# Mutating an antibody Fv against HypA

The target was hydrogenase maturation factor HypA from Actinomycetes.

Target sequence: MAVPQSGLTRSQRAYRQRKPATTGPTVHEFAITQSVVDAACERAAGRRVRSVRVRVGALTAVVPEAMRFCFDLVSEGTSLEGARLDIDQRPGIGLCRTCGRTVSLDDHVLLCHCGSADLAVVSGRELEIVSMEVG

Starting Fv, numbered sequentially along the heavy (H:) and light (L:) chains: VH: EVQLQQSGTVLARPGTSVKMSCKASGYTYTDPFSHWVKQRPGQGLEWIGSISMEKGTTNYKQKFKGKAKLTAVTSASTAYMEVNSLTNEDSAVYYCTRLEMDTYFFYWGQGTLVTVSA VL: DIQMTQTTSSLSASLGDRVTIGCRASQDISKIVNWYQQKPDGAVRLLIYYFDNLASGVPSRFSGSGSGTHFSLTISNLEQEDIGTYFCHQNYELPWTFGSGTKLEIK

Here is the predicted structure of the unmutated complex.
């Protein structure tokens, strides 16, 4: 399930007022988390959600701890309130089109040891709901 | 669905060469490198080398430099491997494999059996 | 070159069993490990990629795990079709290297 992004919500504005931009989750994490919660609620169709499993790639720049914080806040008053958020982190993996090496992209540096920046990203951009437990 | 079709069984004499092929079909988006792997009877898998279908750049395991030659015809989605100066040690099944990036799946050809005998 | 070690060369088990096959890398490979099944007829099939990700179309009774340089393939509820040889593979760097394989037989 693809998770769309949109502008600031009420939860995002409340968070910004409580925490200055110099610390904690960013607008990015709030926007992503809001989209996940909205998608999960729609899929739940009024049923209580006990858990949500989300796959998050290293290259999304989403910090798992920040996402967990945003999830607790954004899910209040929804069918996801109190649900467990399981984050399945995926590594950043690139394939060098110049030399054929596999390159770890976990440090967010898209550069092969051979000096080439011509990389195909094959893992690390995931952002999707994998499963939910309802009832 | 991606399929890798390899050329048929080869019976060869020592000292000769064999050229085998690997054709990709059903392809949508794959890693440009086509890889080759050797398996002698009753033994494990040994990487030979790779070729970029886009650039023709090759990589060889050291023991196969000068022994195997990788080429490609990009317009036909076909990679080739030539093994020269054949000996009994070259009797093996040779596999080609490629990564399909949309599914992150290594597809393998069915293998080409090469038998070298006097 | 990175050495991939599978110490168990063959394994005999009964239908319904849970079996685990181990593999060790000679250095850190950032968990860039794949598992393959080779059927008796020679056909090779990807089972697991990036140490614990199930490949598309592979039954959920297959799973991967790992910590440090040690990696495992687990087959729960063993079925007749699982007969074959299992190889671990690193594609972290060139040359690619494979474990020597573990042949699985059903008693």
């Amino acid at each position: 399930m693809a998770v769309p992004q949109s502008g600031l919500t009420r939860s995002q504005r409340a968070y910004r007022q409580r925490k200055p931009a110099t610390t904690g989750p960013t607008v990015h994490e709030f926007a992503i988390t809001q989209s996940v919660v909205d998608a999960a609620c729609e899929r739940a169709a009024g049923r209580r959600v006990r858990s949500v499993r989300v796959r998050v790639g290293a290259l999304t720049a989403v910090v798992p701890e920040a996402m967990r914080f945003c999830f607790d806040l954004v899910s209040e008053g929804t069918s996801l309130e109190g649900a467990r958020l399981d984050i399945d982190q995926r590594p950043g993996i690139g394939l060098c089109r110049t030399c054929g090496r596999t390159v770890s992209l976990d440090d967010h540096v898209l550069l092969c040891h051979c000096g080439s920046a011509d990389l195909a990203v094959v893992s690390g951009r995931e952002l999707e709901i994998v499963s939910m437990e309802v009832g | 669905e991606v399929q890798l079709q390899q050329s048929g069984t080869v019976l060869a004499r020592p000292g000769t060469s064999v050229k085998m092929s690997c054709k990709a079909s059903g392809y949508t988006y794959t890693d440009p490198f086509s890889h080759w792997v050797k398996q002698r009877p009753g033994q494990g898998l040994e990487w030979i080398g790779s070729i970029s279908m886009e650039k023709g750049t090759t990589n060889y395991k050291q023991k196969f430099k000068g022994k195997a030659k990788l080429t490609a015809v990009t317009s036909a989605s076909t990679a080739y491997m030539e093994v020269n100066s054949l000996t009994n040690e070259d009797s093996a099944v040779y596999y080609c494999t490629r990564l399909e990036m949309d599914t992150y799946f290594f597809y393998w050809g069915q293998g080409t059996l090469v038998t070298v005998s006097a | 070159d990175i050495q991939m070690t599978q110490t168990t060369s063959s394994l005999s088990a009964s239908l319904g069993d849970r079996v685990t096959i181990g593999c060790r890398a000679s250095q850190d490979i950032s968990k860039i490990v794949n598992w393959y099944q080779q059927k008796p007829d020679g056909a090779v099939r990807l089972l697991i990629y990036y140490f614990d990700n199930l490949a598309s179309g592979v039954p959920s009774r297959f799973s991967g795990s790992g910590s440090g340089t040690h990696f495992s393939l687990t087959i729960s509820n063993l079925e007749q079709e699982d007969i074959g040889t299992y190889f671990c593979h690193q594609n972290y760097e060139l040359p690619w290297t494979f474990g020597s394989g573990t042949k699985l037989e059903i008693k």

Every structure and every effect on binding described here came from computation, not from an experiment.

## The heavy and light CDR loops

The first variant was H:Y104E, in CDR-H3, where the tyrosine rested against target Val122. It ranked lower than the starting design, which remained the incumbent. No reliable pose emerged, but a charged carboxylate was probably a poor substitute for a ring beside a nonpolar valine.

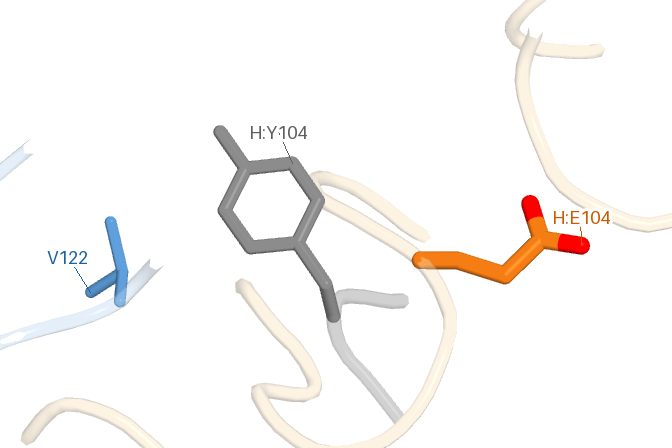
H:Y104E beside target Val122, with the old side chain in gray, the new one in orange and the target in blue. Only one of the repeated predictions is pictured each time, with dashes for its possible hydrogen bonds; the text counts only contacts that most of the models share.

L:D52I + L:N91L replaced a CDR-L2 aspartate that formed a salt bridge with target Arg90 and a CDR-L3 asparagine whose backbone hydrogen-bonded to target Thr102. The pair was expected to reduce affinity. The model could not place this variant confidently, and either hydrophobic replacement might have disturbed a polar contact.

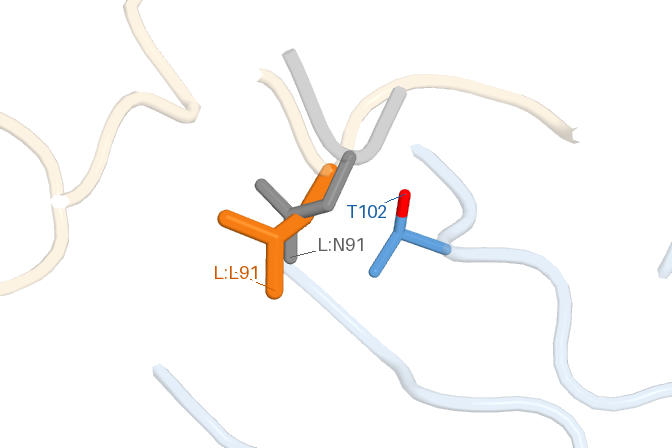
L:N91L beside target Thr102.

L:Y50V shrank a CDR-L2 tyrosine that lay against target Ile93. It ranked about the same and was not kept. Valine still reached Ile93, suggesting that a smaller nonpolar group sufficed there, although H:Asp31 lost contact with target Leu95, and H:Met101 with target Val122.

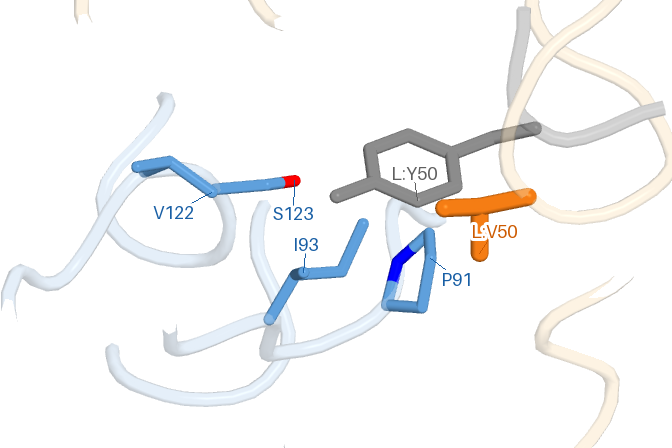
L:Y50V with target Pro91, Ile93, Val122 and Ser123.

In CDR-L3, L:L94T changed a leucine that only grazed target Cys99. The modelled interface deteriorated, with no dependable pose. So faint a contact did not explain the result.

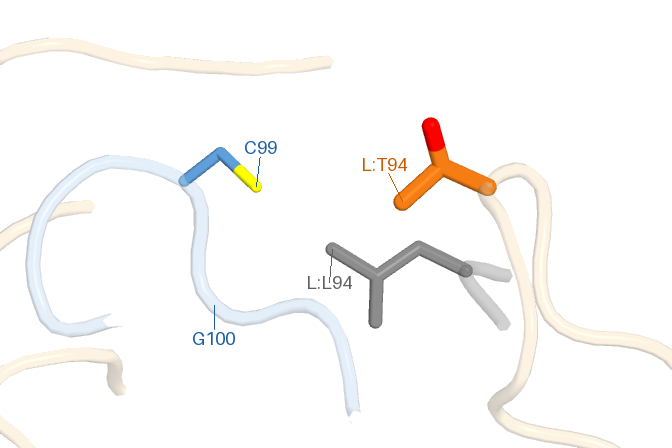
L:L94T with target Cys99 and Gly100.

H:F33M + H:N59R altered a CDR-H1 phenylalanine lying across target Arg97, Cys99 and Gly100, and a CDR-H2 asparagine hydrogen-bonded to the backbone of that cysteine. By the model, this variant was less likely to bind. Its placement was uncertain, and the cost could have come from losing the ring, losing the amide or adding a long, charged arginine.

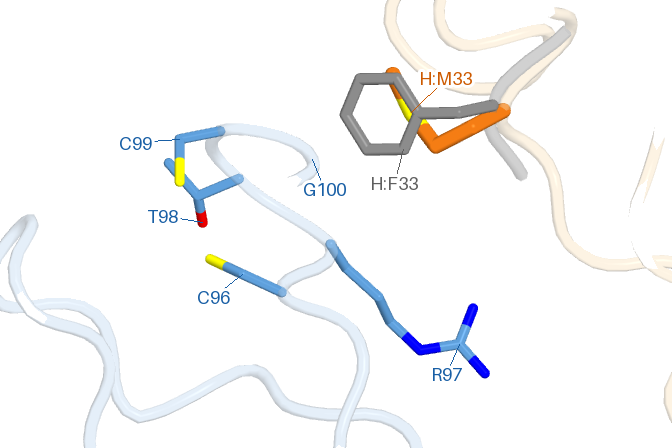
H:F33M, laid onto the earlier pose, with target Cys96 through Gly100.

L:Y92H + L:L94R changed two CDR-L3 residues that brushed target Thr102 and Cys99, respectively. The combination was expected to hurt, and it gave no trustworthy pose. Both variants lacking L:Leu94 had now fared worse, hinting that it supported the loop, though the histidine might also have contributed.

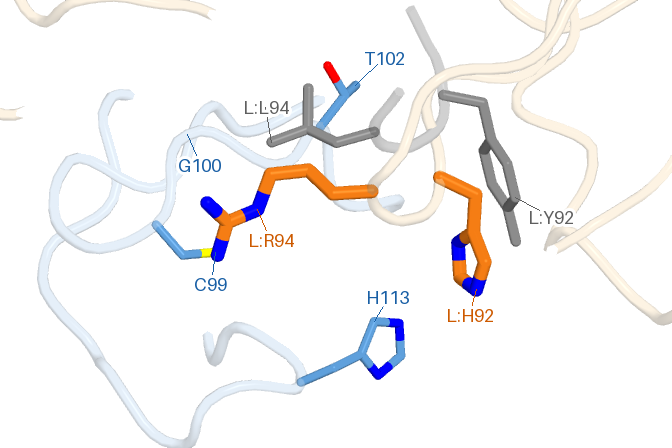
L:Y92H + L:L94R with target Cys99, Gly100, Thr102 and His113.

## Along target Leu95 to Thr102

H:S52N lengthened a CDR-H2 serine that had no consistent contact with HypA. This variant ranked higher and became the incumbent. The asparagine hydrogen-bonded to the backbone of target Thr98, plausibly because its amide reached farther than a hydroxyl. The pose also shifted: H:Phe33 met target Thr98, H:Met101 met target Arg97 and L:Phe51 met target Arg90, while H:Asp31 left target Leu95 and H:Met101 left target Val122.

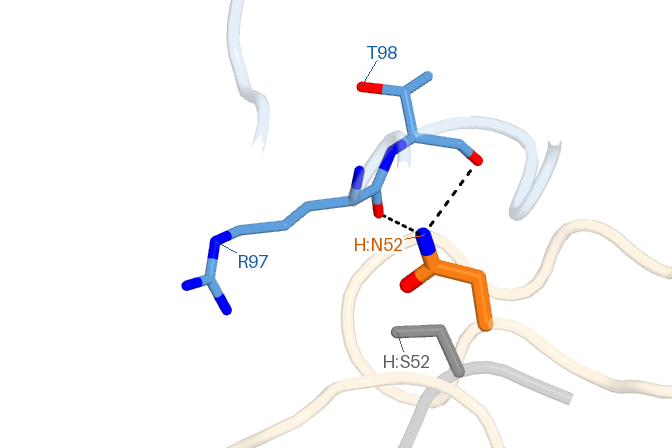
H:S52N with target Arg97 and Thr98.

L:N91D put a charge on the residue whose backbone bonded to target Thr102. It ranked below the incumbent. In a shifted pose, aspartate bonded to Thr102 through both backbone and side chain, and some packing was gained, but the losses included the bond from H:Asn52 to target Thr98. That trade, or the cost of stripping water from a carboxylate, may have outweighed the added bonds.

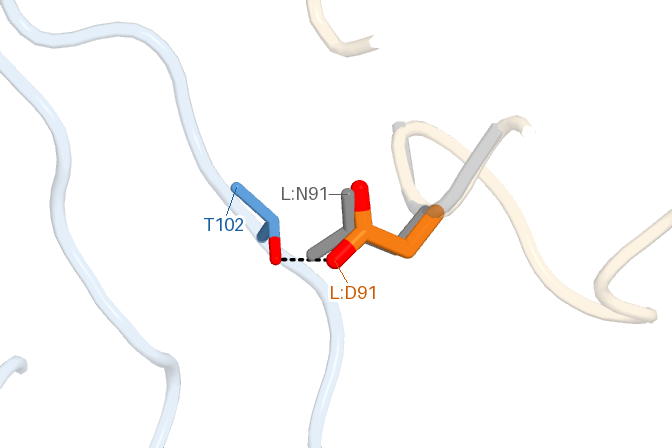
L:N91D beside target Thr102, with the old binder laid onto the new pose.

H:M101E replaced the CDR-H3 methionine nestled against target Leu95, Arg97 and Ala120. The modelled interface deteriorated sharply, and no convincing pose remained. Despite the nearby arginine, this patch was largely nonpolar and probably accommodated a charge poorly.

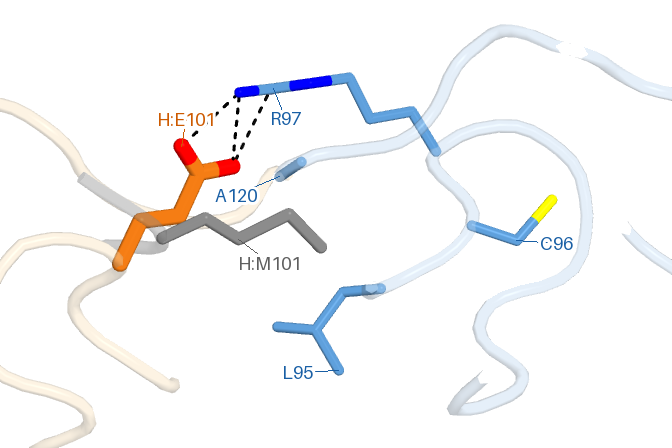
H:M101E with target Leu95, Cys96, Arg97 and Ala120.

## Around target Arg90, Arg101 and Val122

L:N53Q + L:E93D lengthened a CDR-L2 asparagine that now only skimmed target Arg55 and Arg90, and shortened a CDR-L3 glutamate with no stable partner. Together they were expected to enhance affinity, and both were carried forward. In the shifted pose, L:Gln53 hydrogen-bonded to target Arg90 and leaned on target Pro91, while L:Asp93 formed a salt bridge with target Arg101. Each kept its functional group, so better reach was a likely reason, though neither could take sole credit. The bond from H:Asn52 to target Thr98 disappeared.

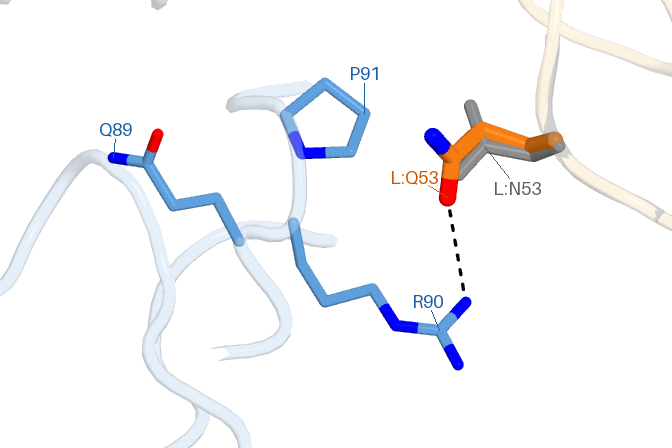
L:N53Q with target Gln89, Arg90 and Pro91, the old binder laid onto the new pose.

H:N52P + H:Y104H changed the asparagine, by now only glancing off target Arg97, and the tyrosine covering target Ile93 and Val122. Predicted affinity was essentially unchanged, so the incumbent stayed. Proline found no lasting contact, while histidine sat against target Val122 and Ser123 and hydrogen-bonded to the valine's backbone. Unlike the earlier glutamate, another ring appeared tolerable, although new contacts from H:Lys55 and H:Thr57 could have masked a cost.

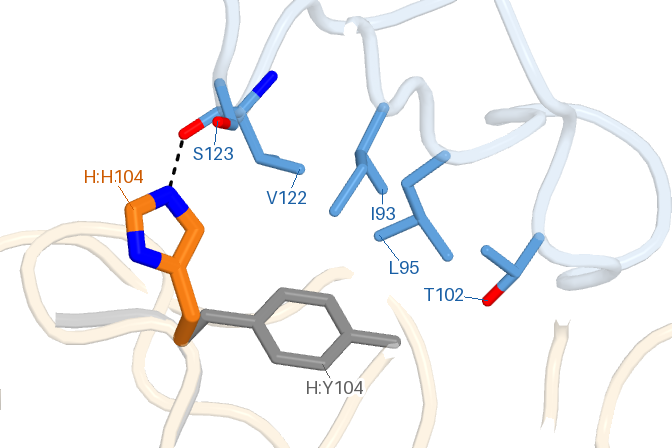
H:Y104H with target Ile93, Leu95, Thr102, Val122 and Ser123.

L:N91L + L:D93Q replaced the asparagine, now bonded to target Thr102 through backbone and side chain, and the aspartate paired with target Arg101. The model judged this variant far less likely to bind and could not settle on a pose. Leucine offered no side-chain hydrogen bond and glutamine no charge, so two neighboring polar anchors were probably weakened at once.

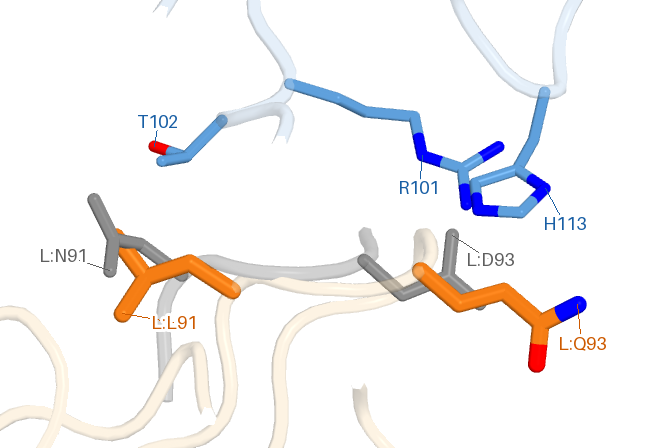
L:N91L + L:D93Q with target Arg101, Thr102 and His113.

## Between target Leu95 and Arg101

H:D31S, in CDR-H1, replaced an aspartate pressed against target Leu95. The modelled interface improved, and the mutation joined the incumbent. Serine hardly reached that leucine, which now contacted H:Phe33 and no longer H:Leu99 or H:Met101. Removing a charge from beside a hydrophobic side chain may have accounted for the gain.

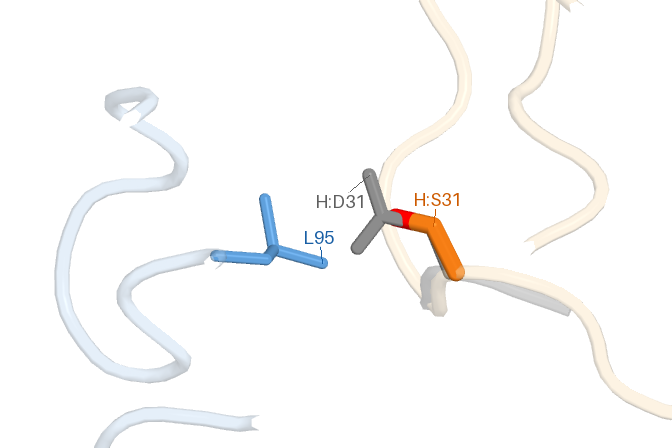
H:D31S beside target Leu95.

L:D93S changed only the aspartate that formed the salt bridge with target Arg101. It ranked far lower. Serine made just a marginal contact with the arginine, which strongly suggested that the charge pair mattered, in keeping with the earlier variant containing L:D93Q.

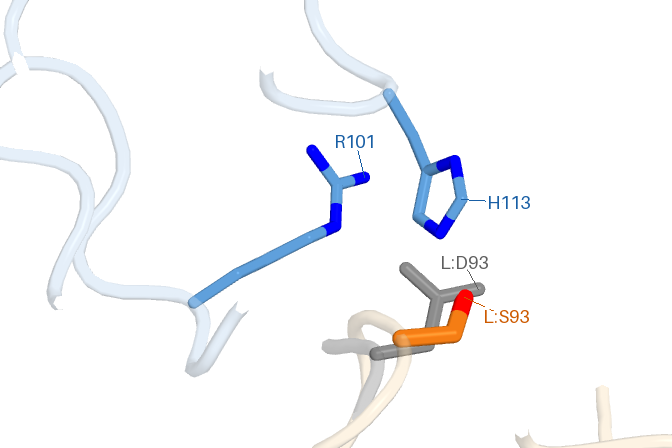
L:D93S with target Arg101 and His113.

H:M101L exchanged the methionine, now lying against target Val122, for a branched side chain. It was expected neither to help nor to hurt and was not adopted. Leucine contacted target Leu95, while H:Phe33 lost that contact. Set beside the glutamate result, this suggested that nonpolar character mattered more here than exact shape.

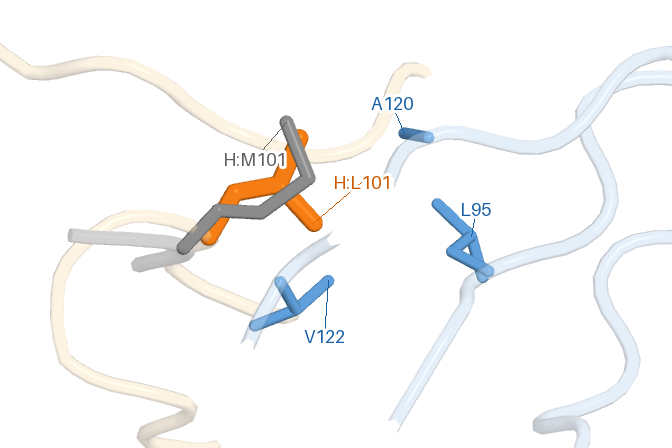
H:M101L with target Leu95, Ala120 and Val122.

H:F33L replaced the ring spanning target Leu95, Arg97, Cys99 and Gly100. It was expected to reduce affinity greatly. Leucine kept only a faint touch on Gly100, so hydrophobicity alone seemed insufficient: covering this stretch probably took a broad, flat side chain.

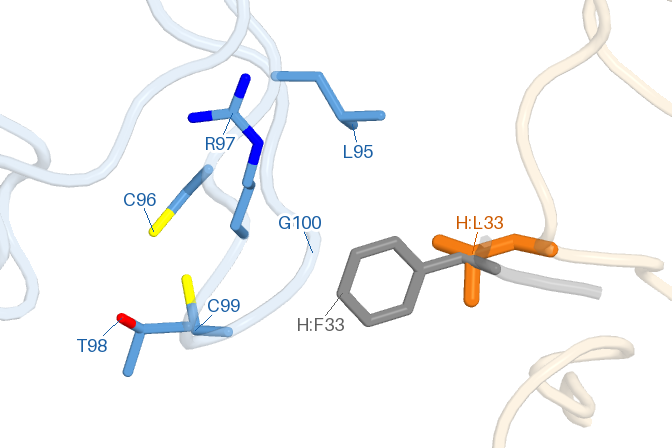
H:F33L with target Leu95 through Gly100.

## The interface as a whole

The best design carried H:D31S + H:S52N + L:N53Q + L:E93D. It ranked far higher than the start, and its interface was predicted with moderate confidence.

Final Fv: VH: EVQLQQSGTVLARPGTSVKMSCKASGYTYTSPFSHWVKQRPGQGLEWIGSINMEKGTTNYKQKFKGKAKLTAVTSASTAYMEVNSLTNEDSAVYYCTRLEMDTYFFYWGQGTLVTVSA VL: DIQMTQTTSSLSASLGDRVTIGCRASQDISKIVNWYQQKPDGAVRLLIYYFDQLASGVPSRFSGSGSGTHFSLTISNLEQEDIGTYFCHQNYDLPWTFGSGTKLEIK

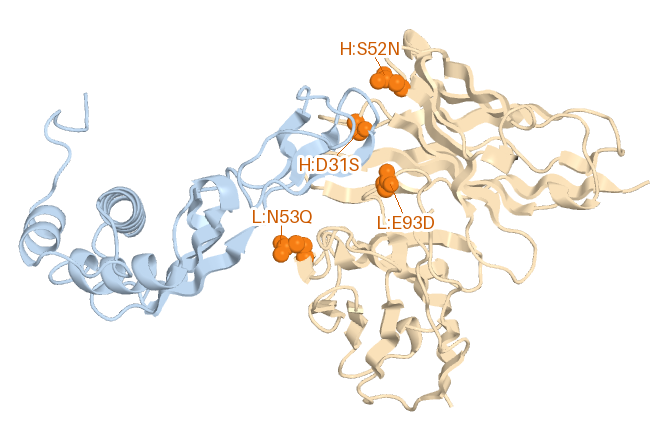
The final complex, with HypA in pale blue, the Fv in pale orange and the mutated side chains as orange spheres.

The predictions most clearly favored an aromatic ring at H:Phe33 over target Leu95 to Gly100, a short acid at L:Asp93 facing target Arg101, and a nonpolar side chain, methionine or leucine, at H:Met101. They also favored a ring at H:Tyr104 by target Val122, a neutral amide at L:Asn91 by target Thr102, and a small uncharged residue at H:Ser31.

Support for the longer amide at L:Gln53, facing target Arg90, came only from a paired mutation. H:Asn52 was expected to help when introduced but later appeared replaceable, and L:Tyr50 tolerated valine in the starting design.

The predictions argued against acids beside target Leu95 and Val122, against giving up the H:Phe33 ring or the L:Asp93 charge, and against polar replacements for L:Leu94, despite its slight contact with HypA.